# Fitting a nanobody to the loops of a blue copper protein

How can one binder suit a surface where aspartates sit close to aromatic rings and aliphatic side chains? Carboxylates need polar partners when they lose water, while nonpolar groups favor close-fitting cover. The target posing this problem is a blue (type 1) copper domain-containing protein from unclassified Euryarchaeota.

Target sequence: MAGVGALLYRASTGSANIQVSISSYSFSPSNLTVKAGTTVRWVNFDTVGHTVTFGAHDDMGSGMDSGLMGHMGTFSAAFTEPGAYAYHCDPHPYMTGTVVVTG

Starting nanobody: EVQLVESGGGLVQPGGSLRLSCAASGFTFSSYLMSWVRQAPGKGLEWVSYILSKSGKTNYADSVKGRFTISRDNSKNTLYLQMNSLRAEDTASYYCARTDEEAPTHDVWGQGTLVTVSS

Folding the sequences together gives this model.
Amino acid sequence: MAGVGALLYRASTGSANIQVSISSYSFSPSNLTVKAGTTVRWVNFDTVGHTVTFGAHDDMGSGMDSGLMGHMGTFSAAFTEPGAYAYHCDPHPYMTGTVVVTG
Amino acid sequence: EVQLVESGGGLVQPGGSLRLSCAASGFTFSSYLMSWVRQAPGKGLEWVSYILSKSGKTNYADSVKGRFTISRDNSKNTLYLQMNSLRAEDTASYYCARTDEEAPTHDVWGQGTLVTVSS
Repeated sequence: MAGVGALLYRASTGSANIQVSISSYSFSPSNLTVKAGTTVRWVNFDTVGHTVTFGAHDDMGSGMDSGLMGHMGTFSAAFTEPGAYAYHCDPHPYMTGTVVVTG
Repeated sequence: EVQLVESGGGLVQPGGSLRLSCAASGFTFSSYLMSWVRQAPGKGLEWVSYILSKSGKTNYADSVKGRFTISRDNSKNTLYLQMNSLRAEDTASYYCARTDEEAPTHDVWGQGTLVTVSS
């Protein structure tokens, strides 16, 4: 089980299985359920910059962060471990979403 | 009255550096997420960087990562943007913005300061 205890998600160069749209200061869908191994791709349709930031807002934590995504910017991650992964936009912390990963 | 006043813009050669400042007044500066936003001539707005009030966490647009550094001095109510290795595409009006955590738009903007990167 080497490396299994860590959340293993990373930028993916493969085809995204599921897309989350960022528009009108919201994530659509905001609650997303996928199987382990699924790649999720976020696309920012707003002209305002947004982030996909996992973990608590205003925290120096180690959660994954897309960085600032400009208009039509994208971010992809593959989710390998079952769990519920809450995220938000750092500049706009009322923008929230969850990726639920099932076995 | 809530005010944000940017300064430090000017003409600079490619590869040069500038430091922008944003003086804030009329609100509790230390309690707000602050941002730099720029608009190149004839272009839309681009969020360049932000800095969180509590943790001091920062983030940057890919176009400026490694070249620009946002910082704040809460004792002086001042936000900064250190811009290094400037390129022609960095030419823009730069705006300081207070981000409204309860609404979908920034609620205070400065007047902007013009940065021109040209040989």

Every structure and binding verdict here comes from computation, with no experiment behind it. Numbering runs sequentially along each chain, not by an antibody scheme. Replacements are always in the binder, and each variant is compared with the template, the leading design at that point.

## CDR2 and CDR3

What follows from combining S to T at position 53, K to Y at 57, E to F at 101 and A to M at 103?

Result: The variant scores far below the template. It has no reliable modelled placement. Removing the salt bridges from binder K57 to target D65 and D90 may contribute, but the four replacements cannot be separated.

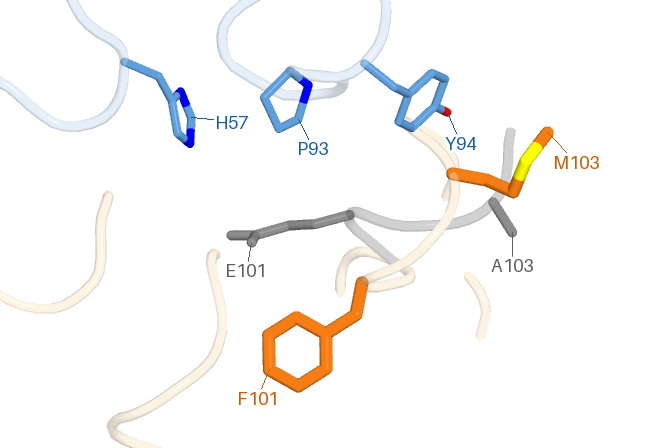
E to F at 101 and A to M at 103, overlaid on the earlier pose near target H57, P93 and Y94, with old side chains gray, new ones orange and target residues blue. Throughout, dashed lines are the polar contacts of just the one model drawn; only those that persist from model to model count as bonds in the text.

How about S to A at position 53, S to T at 55, T to I at 99 and E to Y at 102?

Result: Predicted binding improves, and all four enter the template. Binder T55 keeps serine's hydrogen bonds to target D58 and adds contact with M60. Binder A53 and Y102 newly graze target D58 and Y94, respectively, while I99 stays marginal. No single replacement can claim the gain.

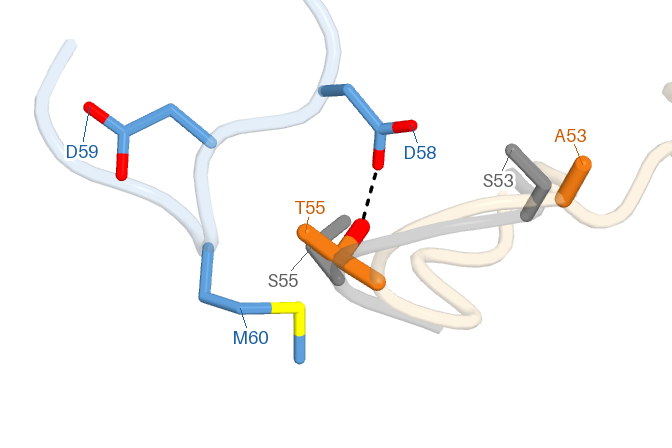
S to T at 55 and S to A at 53, with target D58, D59 and M60.

Does H to R at position 106, in CDR3, matter?

Result: Computed binding goes up, so R106 is kept. Neither side chain holds a lasting contact with the target. Attraction to the acidic site is possible, but the contacts do not explain the gain.

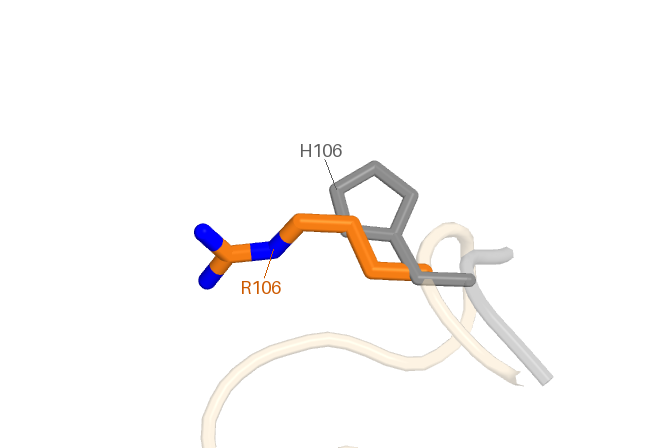
H to R at 106, with no target residue near enough to draw.

What does T to D at position 55 do?

Result: It is expected to reduce affinity sharply. Threonine hydrogen-bonds to target D58 and lies against D59 and M60, whereas aspartate only brushes M60. Neighboring binder L52 and K54 also lose contacts with D58, probably because the new carboxylate repels the target's.

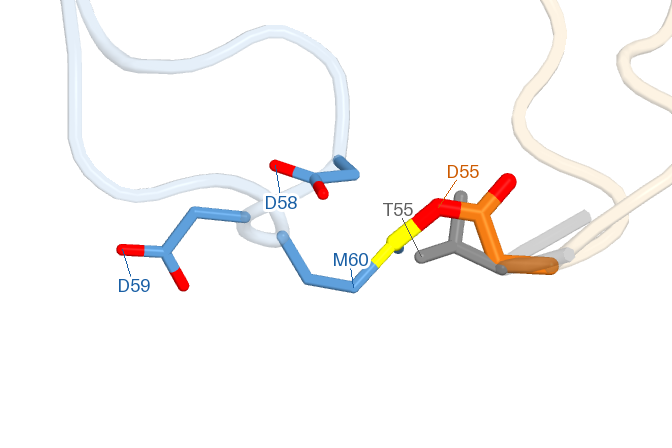
T to D at 55, with target D58, D59 and M60.

How does CDR3 take I to Q at position 99 with P to Y at 104?

Result: Predicted binding falls steeply. In the template, binder I99 rests on target P91, and P104 on Y25 and Y94. The variant cannot be placed with confidence, perhaps because these nonpolar fits are disturbed.

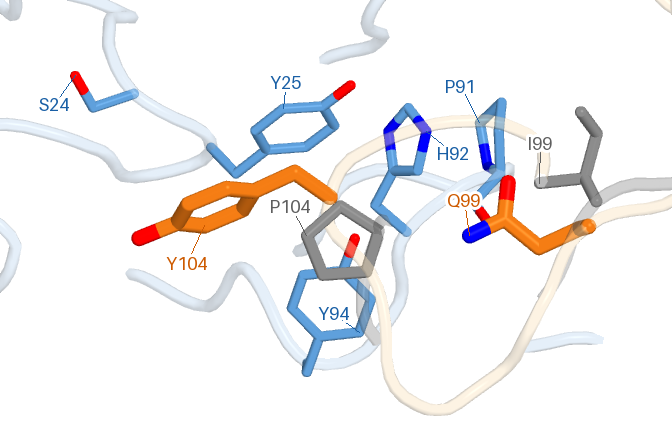
P to Y at 104 and I to Q at 99, overlaid on the earlier pose near target S24, Y25, P91, H92 and Y94.

What if T goes back to S at position 55?

Result: Predicted binding is essentially unchanged, and T55 stays. Serine makes the same hydrogen bonds to target D58 and still meets D59 and M60, suggesting that threonine's methyl group adds little.

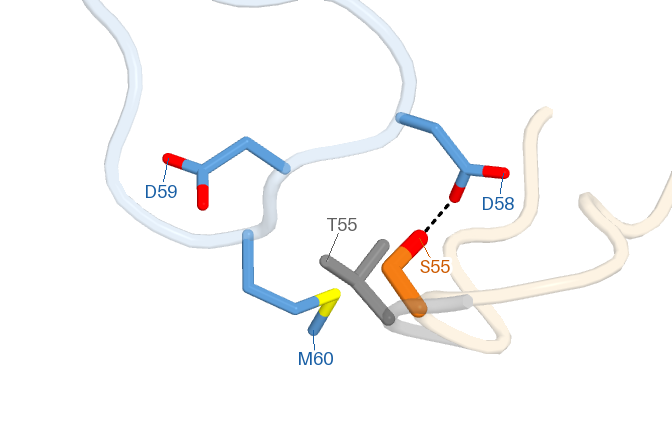
T to S at 55, with target D58, D59 and M60.

What comes of L to G at position 52?

Result: The variant scores level with the template, which keeps leucine. Contacts with target H57, D58 and D90 shrink to a faint touch on D58. Binder A53 and T55 gain hydrogen bonds to D58, which may compensate.

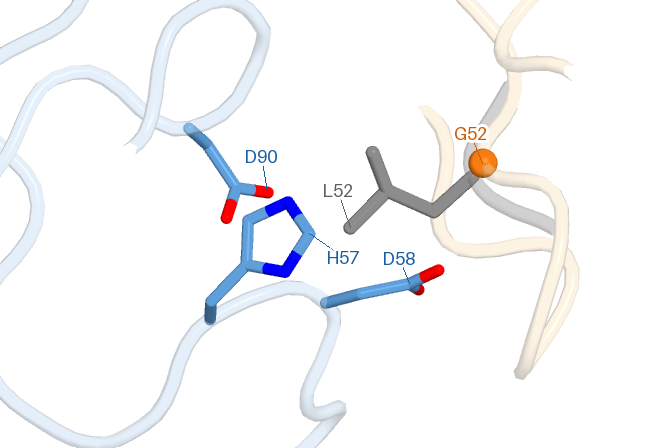
L to G at 52, with target H57, D58 and D90.

How does N to R at position 59 fare?

Result: It is predicted to bind much worse. Arginine turns a hydrogen bond with target D65 into a salt bridge, but binder L52 and K54 lose their hold on D58. The long side chain may displace CDR2, costing more than the charge pair returns.

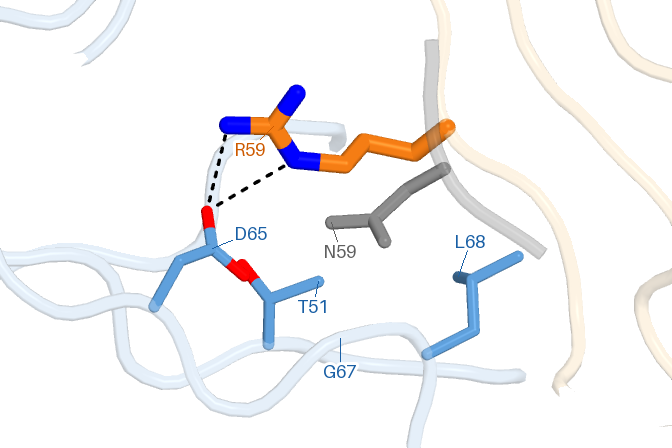
N to R at 59, with target T51, D65, G67 and L68.

What about T to R at position 55, K to T at 57, E to Y at 101 and P to I at 104?

Result: Computed binding drops heavily, and no dependable pose emerges. The replaced residues had engaged the target's aspartates, H57, P93 and both site tyrosines, so several losses could be responsible.

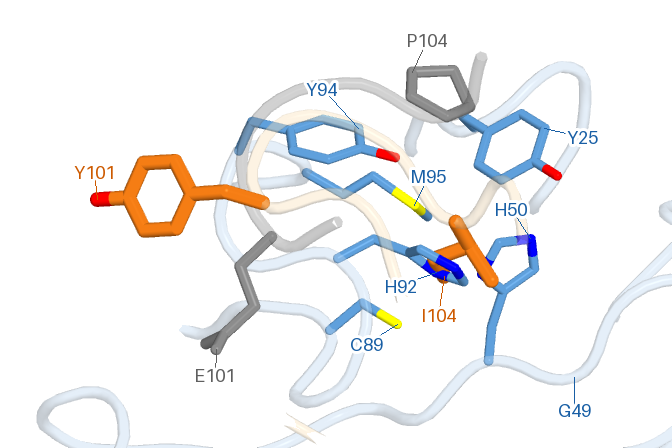
E to Y at 101 and P to I at 104, overlaid on the earlier pose near target Y25, H92, Y94 and their neighbors.

What happens with K to D at position 54 and G to N at 56?

Result: Predicted binding is reduced. Binder K54 lies against target D58 and hydrogen-bonds to it through the backbone; aspartate instead puts like charges together. Position 56 stays off the target, so repulsion is the likelier cause, though losing glycine's flexibility may count.

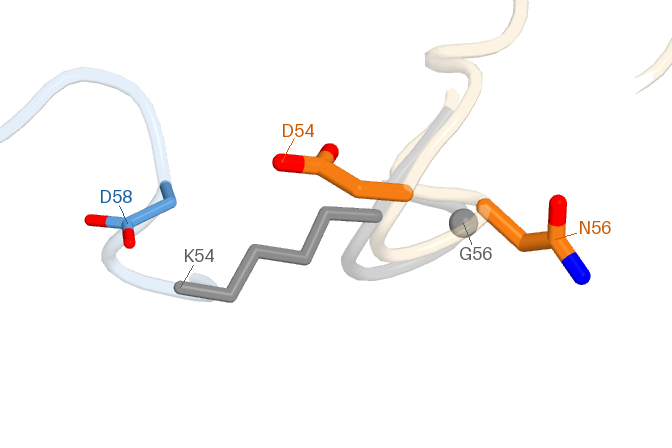
K to D at 54 and G to N at 56, with target D58.

## Around the target's P91

What is the effect of I to F at position 99?

Result: The variant scores far below the template. Isoleucine touches target P91, while phenylalanine finds no stable partner on the target. The ring may be too bulky to sit in the same place.

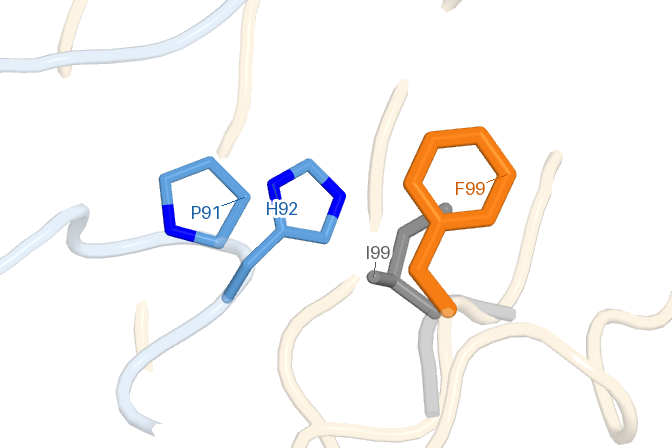
I to F at 99, with target P91 and H92.

And L to I at position 33, in CDR1?

Result: This is expected to enhance affinity, and I33 joins the template. Both isomers rest on target P91, and binder E101 even loses a hydrogen bond to target H57. Isoleucine's branching may fit better, though the contacts do not show why.

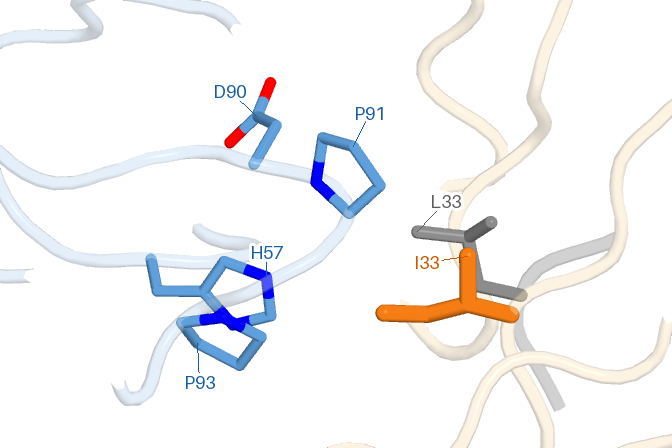
L to I at 33, with target H57, D90, P91 and P93.

## CDR2 and the adjoining framework

What does K to H at position 57 bring?

Result: Computed binding goes down sharply. Lysine's salt bridges to target D65 and D90 give way to a contact with M60. Shorter and mostly neutral, histidine apparently cannot serve the two carboxylates.

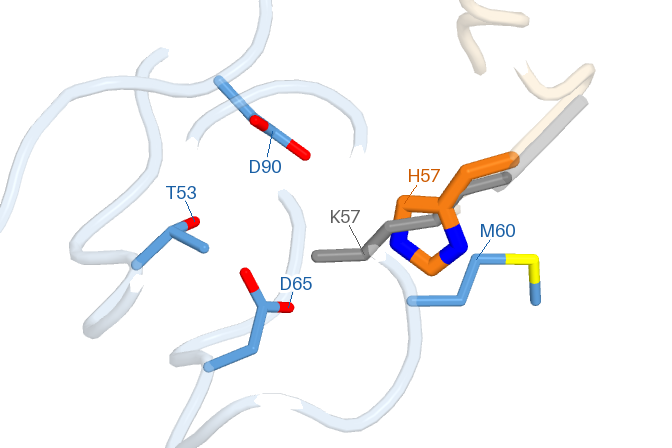
K to H at 57, with target T53, M60, D65 and D90.

How do Y to F at position 50 and N to M at 59 fare together?

Result: The variant is predicted to bind better and becomes the template. Hydrogen bonds from binder Y50 to target D90 and from binder N59 to target D65 disappear. Both new side chains lie against target L68 and P91, suggesting that nonpolar cover repays the loss.

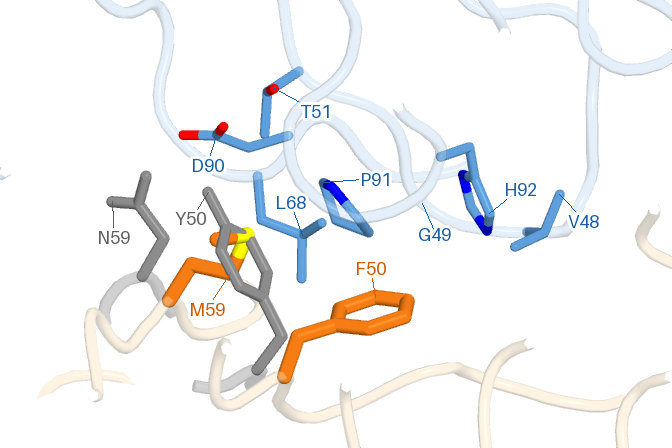
Y to F at 50 and N to M at 59, with target L68, D90, P91 and their neighbors.

What follows from F to Y at position 50, M to R at 59, I to V at 99 and P to L at 104?

Result: Predicted binding is greatly reduced, with no trustworthy pose. Arginine would replace methionine's cover of target L68 and P91 with a charge. It fared badly here before, but the other replacements may share the blame.

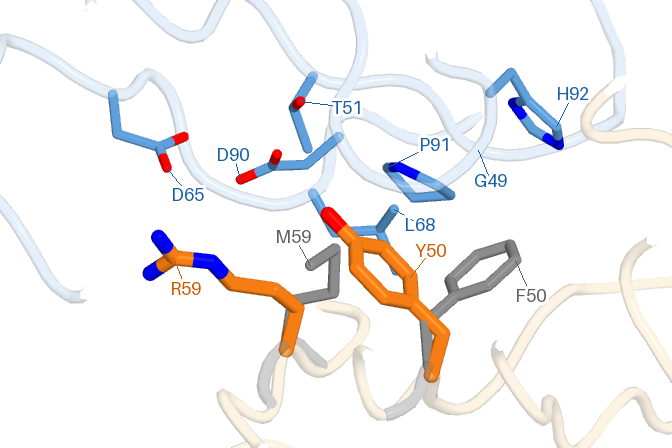
M to R at 59 and F to Y at 50, overlaid on the earlier pose near target D65, L68, P91 and their neighbors.

And F to Y at position 50 alone?

Result: Computed binding holds about steady, so F50 remains. Tyrosine keeps the contacts with target L68 and P91 and adds a hydrogen bond to the backbone of target G49. Since either ring serves, binder M59 probably accounts for the earlier gain.

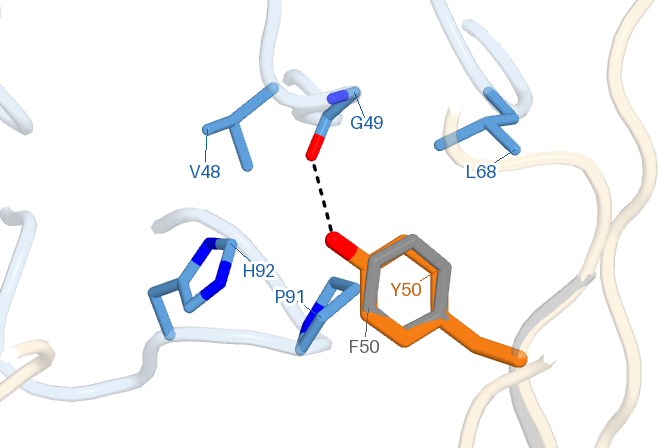
F to Y at 50, with target V48, G49, L68, P91 and H92.

## The loops facing the target's Y94 and D58

What about D to V at position 100 with A to Y at 103?

Result: The pair scores far below the template. Both original residues only skim target Y94; valine still does, and tyrosine loses touch. Such slight changes explain little, although CDR3's shape may be affected.

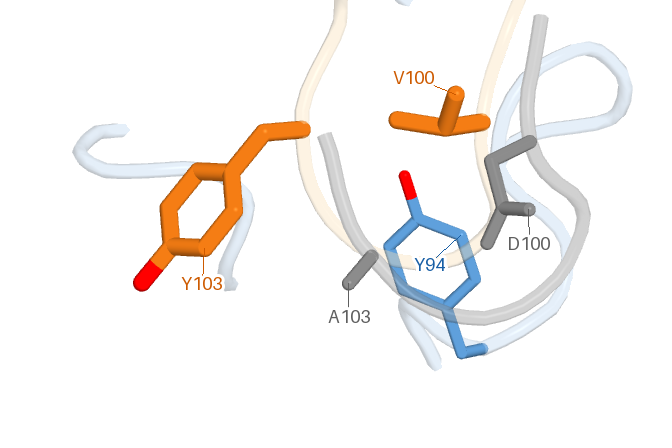
D to V at 100 and A to Y at 103, with target Y94.

How is T to P at position 55 received?

Result: It is predicted to bind worse. Proline still meets target D58 and M60, but has neither a hydroxyl nor a backbone NH to donate. The hydrogen bonds to D58 vanish, along with those from binder A53 and K54.

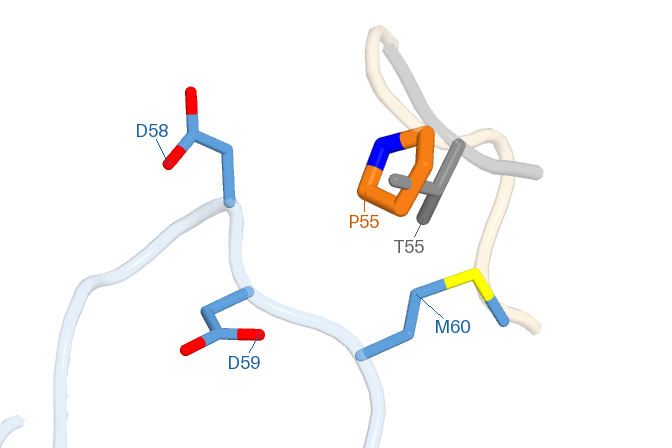
T to P at 55, with target D58, D59 and M60.

What does A to L at position 53 do?

Result: Predicted binding declines. The backbone hydrogen bond to target D58 survives, and leucine adds no contact. Its bulk may crowd the loop, but the contacts leave the cause open.

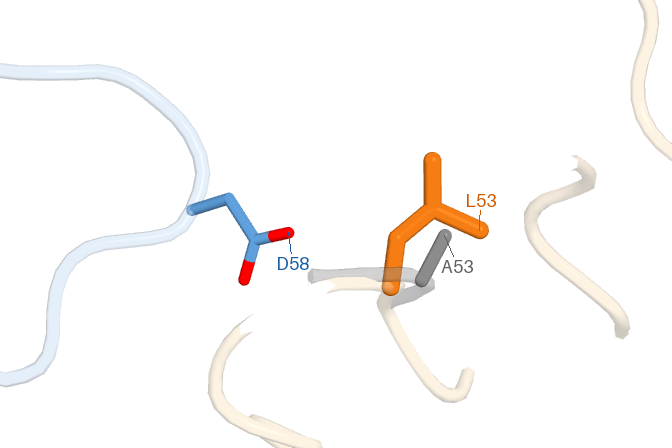
A to L at 53, with target D58.

## What this target wants

The best design carries I33, F50, A53, T55, M59, I99, Y102 and R106. It scores far above the start, with a confidently modelled interface.

Final sequence: EVQLVESGGGLVQPGGSLRLSCAASGFTFSSYIMSWVRQAPGKGLEWVSFILAKTGKTMYADSVKGRFTISRDNSKNTLYLQMNSLRAEDTASYYCARIDEYAPTRDVWGQGTLVTVSS

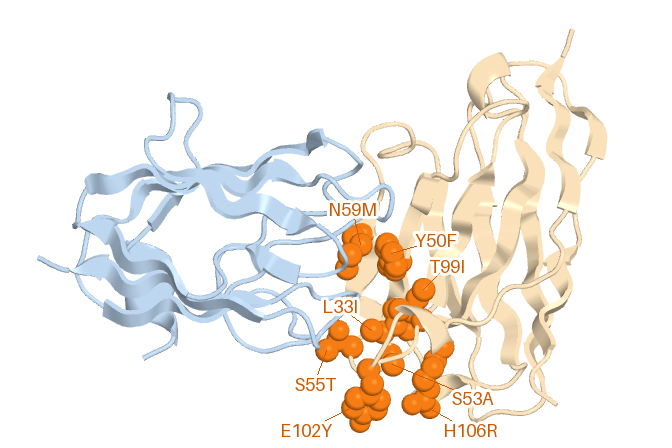
The final complex, target pale blue and binder pale orange, with side chains that differ from the start as orange spheres.

For the acidic part of the site, the predictions favor backbone donors at binder positions 53 to 55 facing target D58, with a small residue at 53 and threonine or serine at 55. They also favor lysine at 57, bridging target D65 and D90.

For the nonpolar part, they favor binder I33 against target P91, with phenylalanine or tyrosine at 50 and methionine at 59 covering target L68 and P91. Binder W47 lies on target T47 and V48, and P104 on Y25 and Y94, though neither is varied alone. Arginine at 106 is favored without direct contact.

The predictions argue against acids near target D58, proline at 55, histidine at 57, arginine at 59, and bulkier residues such as leucine at 53 or phenylalanine at 99.